# A minibinder against a helix-turn-helix protein

The target was a helix-turn-helix protein from Serinibacter salmoneus.

Target sequence: MSVDMDRMTGAELRARRHRLGVQGPWMADRLGVRQDTYRRWESGRDPIPVRVRDEVAAVEDITDQWVETVREWIEDTGQSAPWDPLPHAQPDMVAQPQWWLQVVLRAIED

Starting binder: NNFFDFSDFSEEDRRDYLEQLLDSIDIALRIYARKIARSGSEDIFKEFYEFLEYAAKLLEAALQ

Co-folded model of the target and the binder:
Amino acid sequence: MSVDMDRMTGAELRARRHRLGVQGPWMADRLGVRQDTYRRWESGRDPIPVRVRDEVAAVEDITDQWVETVREWIEDTGQSAPWDPLPHAQPDMVAQPQWWLQVVLRAIED
Amino acid sequence: NNFFDFSDFSEEDRRDYLEQLLDSIDIALRIYARKIARSGSEDIFKEFYEFLEYAAKLLEAALQ
């Protein structure tokens, strides 16, 4: 049983979106597809284009930068985790209900 | 801040949101379990852990 290792599985796409704390409609828009197309990808009903792996990685790279920023903020200030978003945190992503929560959780995970 | 206005959510999107929140709580449970193990018996870490377990139980029930 061979699979194309360059393509994400629907389960992988969903898991990575959940780790980012963003909703399906937001991710669909970010990837330039209709919501129903995106849902078919996550459910495994349709194959995911190869390009999507890099596009998701780009969102993860932005998120990783904020994880490091929060780690530095905690170290510099000596305060507990900044459960409220820091100034100028990605406005479009801060609007996603759980994105900042995921940033903080990763930053305090040792 | 775990509660969000669902007025614009479909049932599928609401379920997805609650599953995502449960995943976040599972991560937090692992983090606080490690903090308890490292720091010994700090009551505040144990209280947060117990709260997170209770929250996870409620979410699991809501997803049944």
């Amino acid at each position: 049983m061979s699979v194309d290792m360059d393509r994400m599985t629907g389960a992988e796409l969903r898991a990575r979106r959940h780790r980012l704390g963003v909703q399906g409609p937001w991710m669909a828009d970010r990837l330039g597809v209709r919501q129903d197309t995106y849902r078919r990808w996550e459910s495994g009903r349709d194959p995911i284009p190869v390009r999507v792996r890099d596009e998701v990685a780009a969102v993860e790279d932005i998120t990783d930068q904020w994880v490091e920023t929060v780690r530095e903020w905690i170290e510099d200030t000596g305060q507990s985790a900044p459960w409220d978003p820091l100034p100028h945190a990605q406005p479009d992503m801060v609007a996603q209900p759980q994105w900042w929560l995921q940033v903080v959780l990763r930053a305090i995970e040792d | 801040n775990n509660f969000f206005d669902f007025s614009d959510f479909s049932e599928e999107d609401r379920r997805d949101y609650l599953e995502q929140l449960l995943d976040s709580i599972d991560i937090a449970l692992r983090i606080y379990a490690r903090k308890i193990a490292r720091s010994g018996s700090e009551d505040i870490f144990k209280e947060f852990y117990e709260f997170l377990e209770y929250a996870a139980k409620l979410l699991e029930a809501a997803l049944q």

All structures and binding effects were computed from modelled interfaces rather than measured.

## The binder's first helix

Following Q20I+D23E+S24K, the complex showed greatly impaired predicted binding. In the starting design, the first reference, binder Q20 had hydrogen-bonded to target Q98 and the V22 backbone, and binder S24 to target Q98 and Q102. The variant had no reliable pose, so its contacts could not explain the loss.

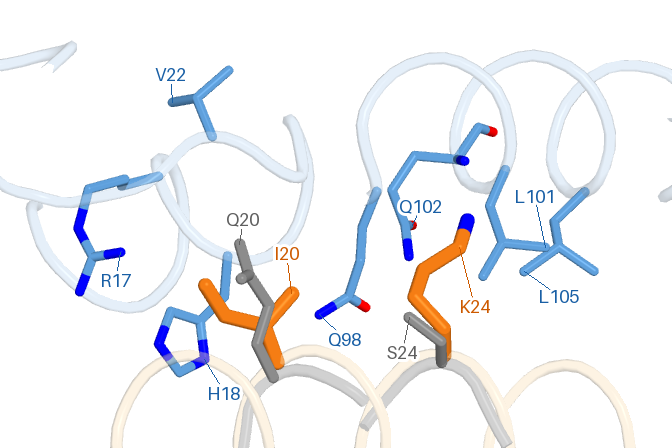
Q20I and S24K overlaid on the earlier pose near target H18, Q98 and Q102, with old side chains gray, new ones orange and target residues blue. Here and below, any dashes link polar atoms that lie close in one sampled model; the text goes by what most predictions agree on, which may be fewer bonds.

Q20I+E47S greatly strengthened predicted binding and became the reference. Binder I20 gave up the glutamine's hydrogen bonds but still lay against target H18 and Q98, suggesting that nonpolar contact sufficed there. On the second helix, S47 grazed target S80, A81 and W83, where glutamate had made no lasting contact. Neither mutation could be credited alone.

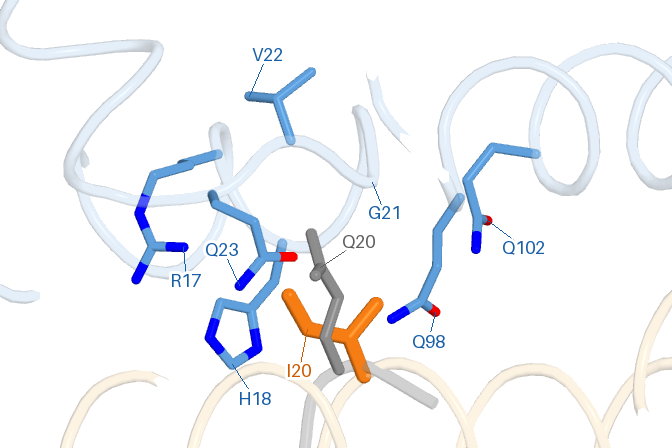
Q20I beside target H18, V22 and Q98.

The variant F4L+I31R brought essentially no change in computed affinity and was not kept. Leucine, like phenylalanine, rested on target P97. Binder R31 traded contact with target I108 for a salt bridge to E109 and a hydrogen bond to the L105 backbone, perhaps an even exchange.

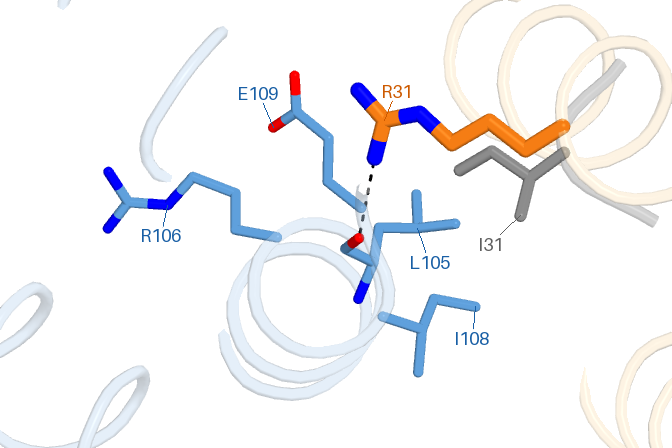
I31R near target L105, I108 and E109.

## Around target Q98 and L101

Following L21N+S47F, predicted binding fell sharply. Binder L21 had leaned on target Q98 and made a backbone hydrogen bond to it, whereas asparagine only skimmed Q98 and L101. Binder F47 settled against target S80. Either the looser fit at 21 or the bulk at 47 may have been responsible.

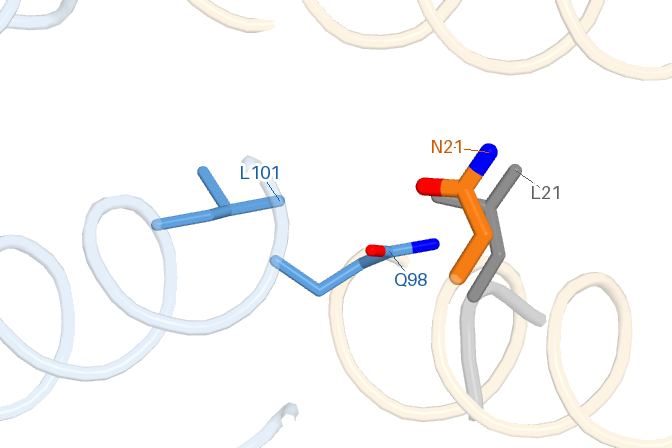
L21N near target Q98 and L101.

L21H left predicted binding about the same, and the reference stood. Histidine both touched and hydrogen-bonded to target Q98, so this position apparently tolerated a polar side chain that preserved the contact.

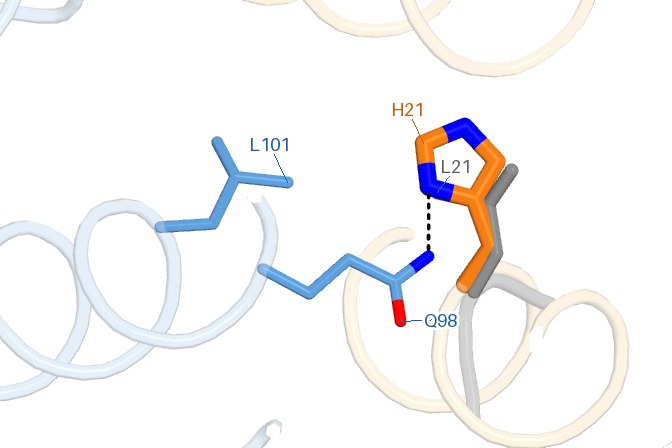
L21H beside target Q98 and L101.

The variant I20S+Y54L suffered a large loss in computed affinity. Serine hydrogen-bonded to target Q98 but lacked isoleucine's packing against H18 and Q98. On the second helix, L54 lost the tyrosine's contacts with target W83 and L101. The new hydrogen bond seemed poor compensation for the surface surrendered.

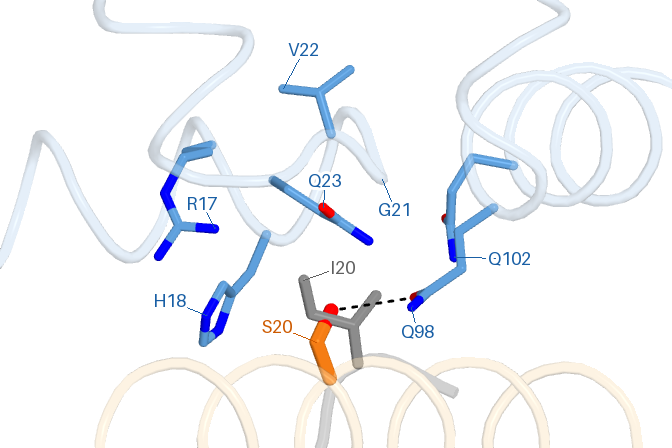
I20S near target H18 and Q98.

Following I20E+L58V, modelled binding was severely impaired. The binder adopted a different pose in which neither new residue held on to the target. Glutamate put a charge where isoleucine had met target H18 and Q98, and valine shortened a side chain that had reached target P97 and L101. Either could have unsettled the complex.

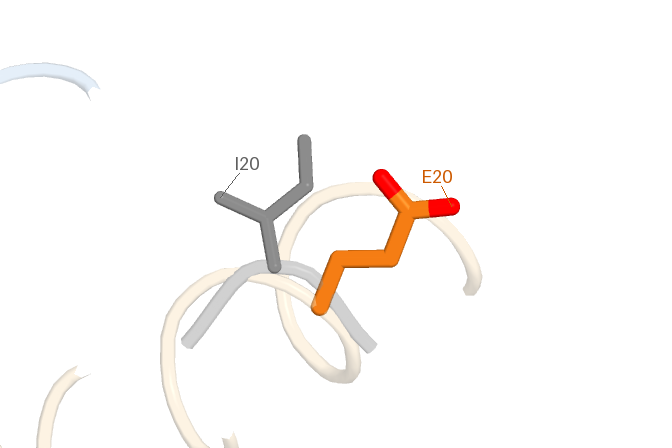
I20E, with the old binder laid onto the new pose and no target residue close enough to draw.

## The middle of the first helix and its neighbours

S24I strengthened predicted binding and became the reference. Serine had touched target L101 and hydrogen-bonded to Q102. Isoleucine lay against Q98, L101, Q102 and L105, and binder I27 and I31 also came to rest on target L105. Although binder L21 and F51 lost contacts, covering the target's leucines with a larger hydrophobic side chain apparently mattered more.

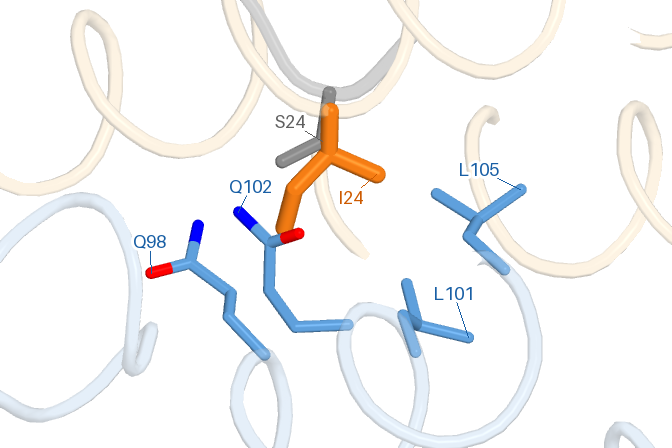
S24I among target Q98, L101, Q102 and L105.

The variant D23E showed a large drop in computed affinity. The longer glutamate hydrogen-bonded to target H18, which aspartate had hardly reached. Elsewhere, binder F4, F9 and Y32 lost their contacts with target P97, Q23 and W83, respectively, possibly outweighing the local gain.

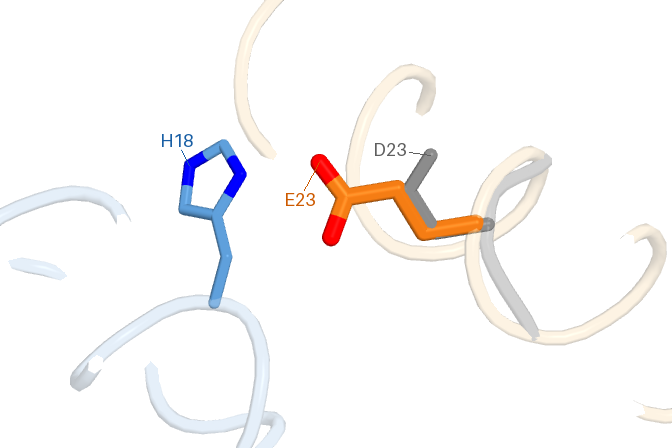
D23E beside target H18.

Following L29M, predicted binding was much poorer. Neither side chain made a stable contact with the target, so nothing local explained the result. The same aromatic contacts disappeared as in the previous step, hinting at an indirect shift in how the binder sat.

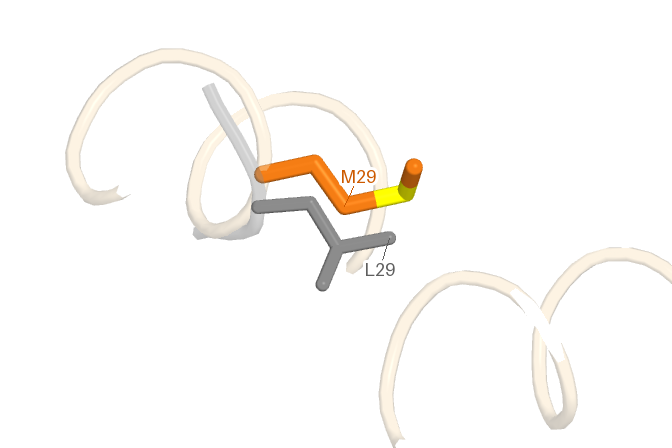
L29M, with no target residue close enough to draw.

L21I+I31V+S47A weakened predicted binding. Binder I21 restored packing on target Q98, and A47 kept the serine's backbone hydrogen bond to target W83. The shorter V31 still met target I108 and E109 but no longer L105, a plausible but untested source of the loss.

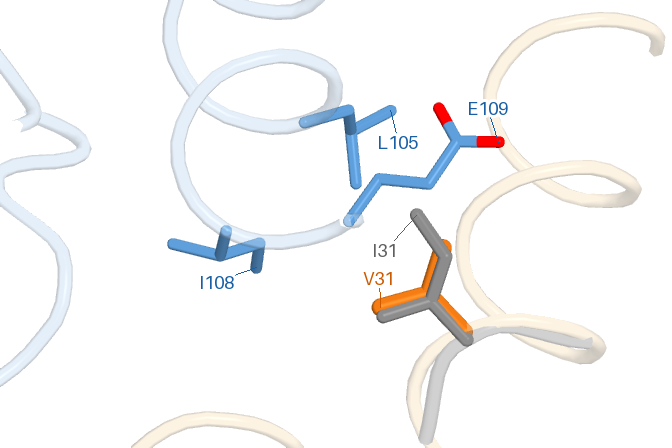
I31V near target L105, I108 and E109.

The variant D23E+Y54L+L58M gained computed affinity and became the reference. Binder E23 again hydrogen-bonded to target H18. Position 54 moved from target W83 and D84 onto L101, while M58 retained contact with P97 and L101, and binder N2 also reached target P97. D23E and Y54L had each appeared in losing variants, so their value seemed to depend on context, perhaps on how flexible methionine and leucine fitted together over target L101.

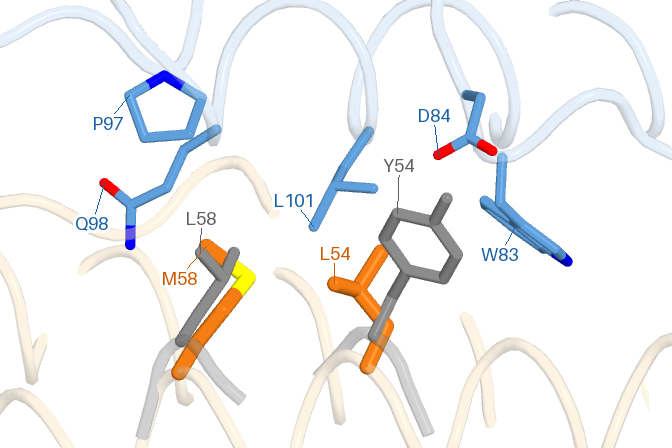
L58M and Y54L near target W83, D84, P97 and L101.

## Hydrophobic and charged contacts along the first helix

Following N2S+I24K+A28G, predicted binding deteriorated greatly, and no dependable pose emerged. Binder N2 had touched target P97, I24 had covered L101 and L105, and A28 had rested on L105. As in the first step, lysine at 24 may have suited this nonpolar patch poorly, though glycine could also have destabilized the helix.

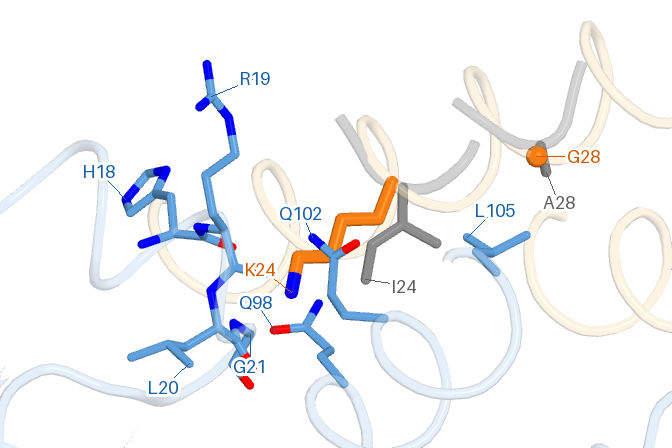
I24K and A28G overlaid on the earlier pose near target Q98, Q102 and L105.

D16A greatly weakened predicted binding and also left the pose uncertain. The aspartate had formed salt bridges with target R14 and R17 and a hydrogen bond to H18. Alanine could supply neither, and because it was the only mutation, the result pointed to this acid as an anchor.

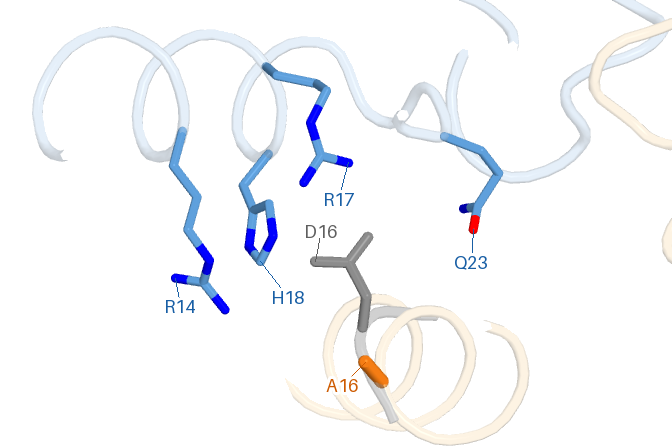
D16A overlaid on the earlier pose near target R14, R17 and H18.

The variant Y17L+E19D+Y32D lost much of its computed affinity and could not be placed reliably. Binder Y17 had lain against target Q23 and Q98, E19 had paired with target R14, and Y32 had covered target W83 and I108. Removing the aromatic rings or shortening the acid could each have contributed.

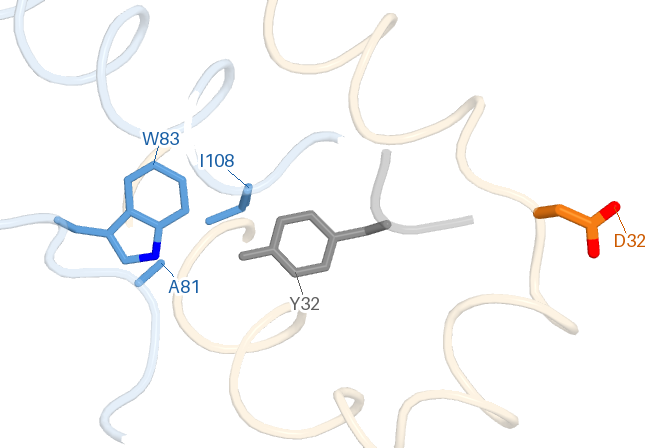
Y32D overlaid on the earlier pose near target A81, W83 and I108.

## Around target W83, P97 and Q23

Following S47V+L54Y, modelled binding declined steeply. Valine kept the backbone hydrogen bond to target W83 and added packing there. The restored tyrosine left target L101 for W83 and D84, hydrogen-bonding to the latter, while binder Y32 lost W83 and N2 lost P97. Competition for the tryptophan may have offset the new contacts.

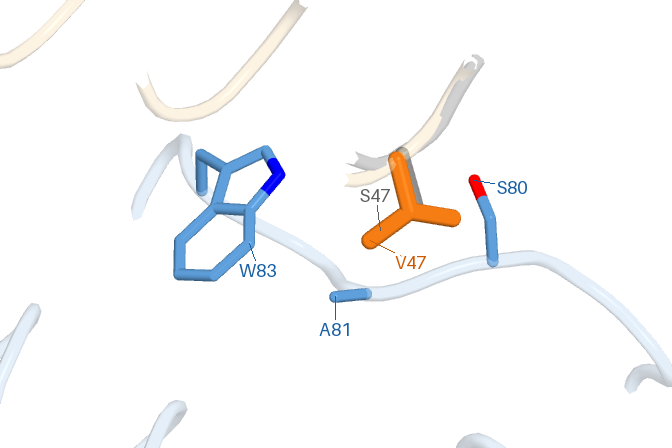
S47V near target S80, A81 and W83.

I20G+I24A+A28G greatly weakened predicted binding. The glycines only brushed the target, and A24 kept target L101 while losing Q98, Q102 and L105. Binder N2 and F4 also left target P97, and binder D16 approached the like-charged target E42. Stripping these side chains probably removed the surface that had seated the helix.

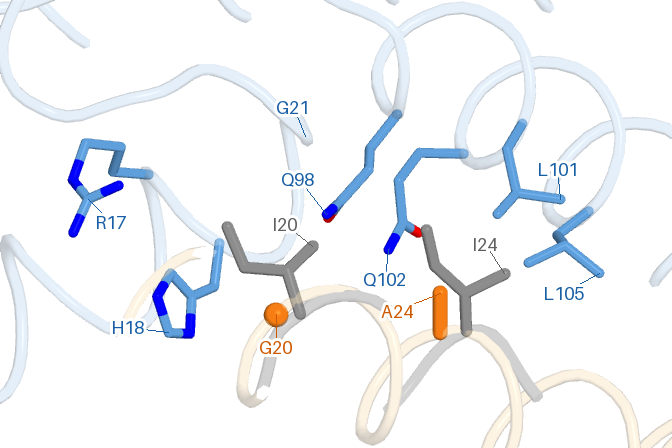
I24A and I20G near target H18, Q98, L101 and L105.

The variant F9L showed no appreciable change in computed affinity and was not kept. Phenylalanine had only grazed target Q23, and leucine made no persistent contact, suggesting that this loop position contributed little directly.

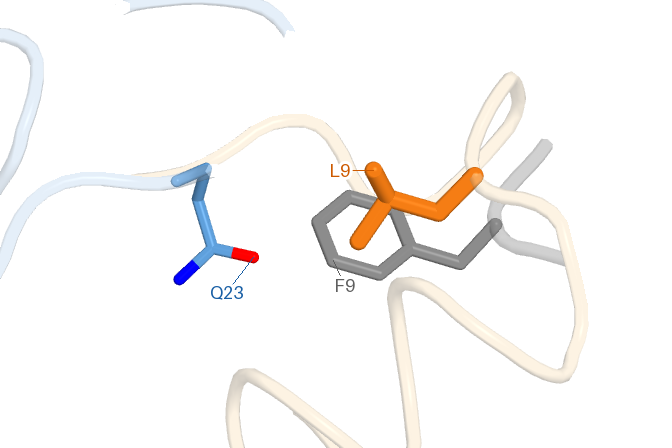
F9L near target Q23.

## The interface as a whole

The best design carried Q20I+D23E+S24I+E47S+Y54L+L58M. It had a confidently modelled interface and far stronger predicted binding than the start.

Final binder: NNFFDFSDFSEEDRRDYLEILLEIIDIALRIYARKIARSGSEDIFKSFYEFLELAAKMLEAALQ

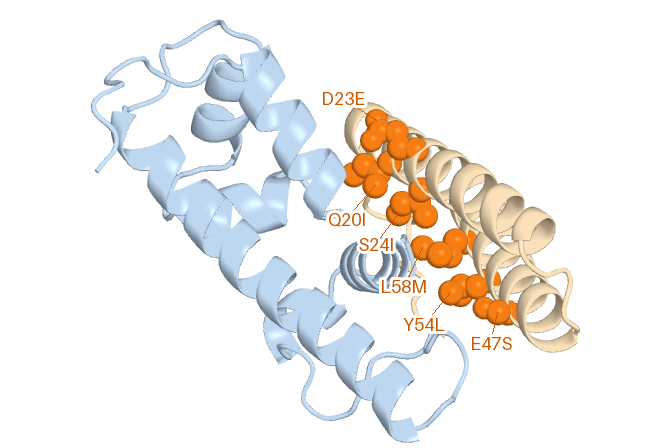
The final complex, with the target pale blue, the binder pale orange and side chains differing from the start as orange spheres.

The predictions favored a binder pairing an acidic anchor with a hydrophobic face. Binder D16 served target R14, R17 and H18, with E19 also bridging to R14. Isoleucine suited position 20 against target H18 and Q98, and position 24 over L101 and L105. The evidence from single mutations was clearest for D16 and I24.

Around these, the favored design placed I27, A28 and I31 on target L105, aromatic Y17 on Q23 and Q98, Y32 and F51 on W83, and basic K35 and R38 by D110, though none was tested alone. Binder L54 and M58 covered target L101 and were favored as a set with E23, while serine fared best among the variants at 47.

The predictions argued against removing the charge at 16, and against variants with small or charged residues at 20 or 24. Added hydrogen bonds were no guarantee of a predicted gain, especially where nonpolar contacts were lost elsewhere.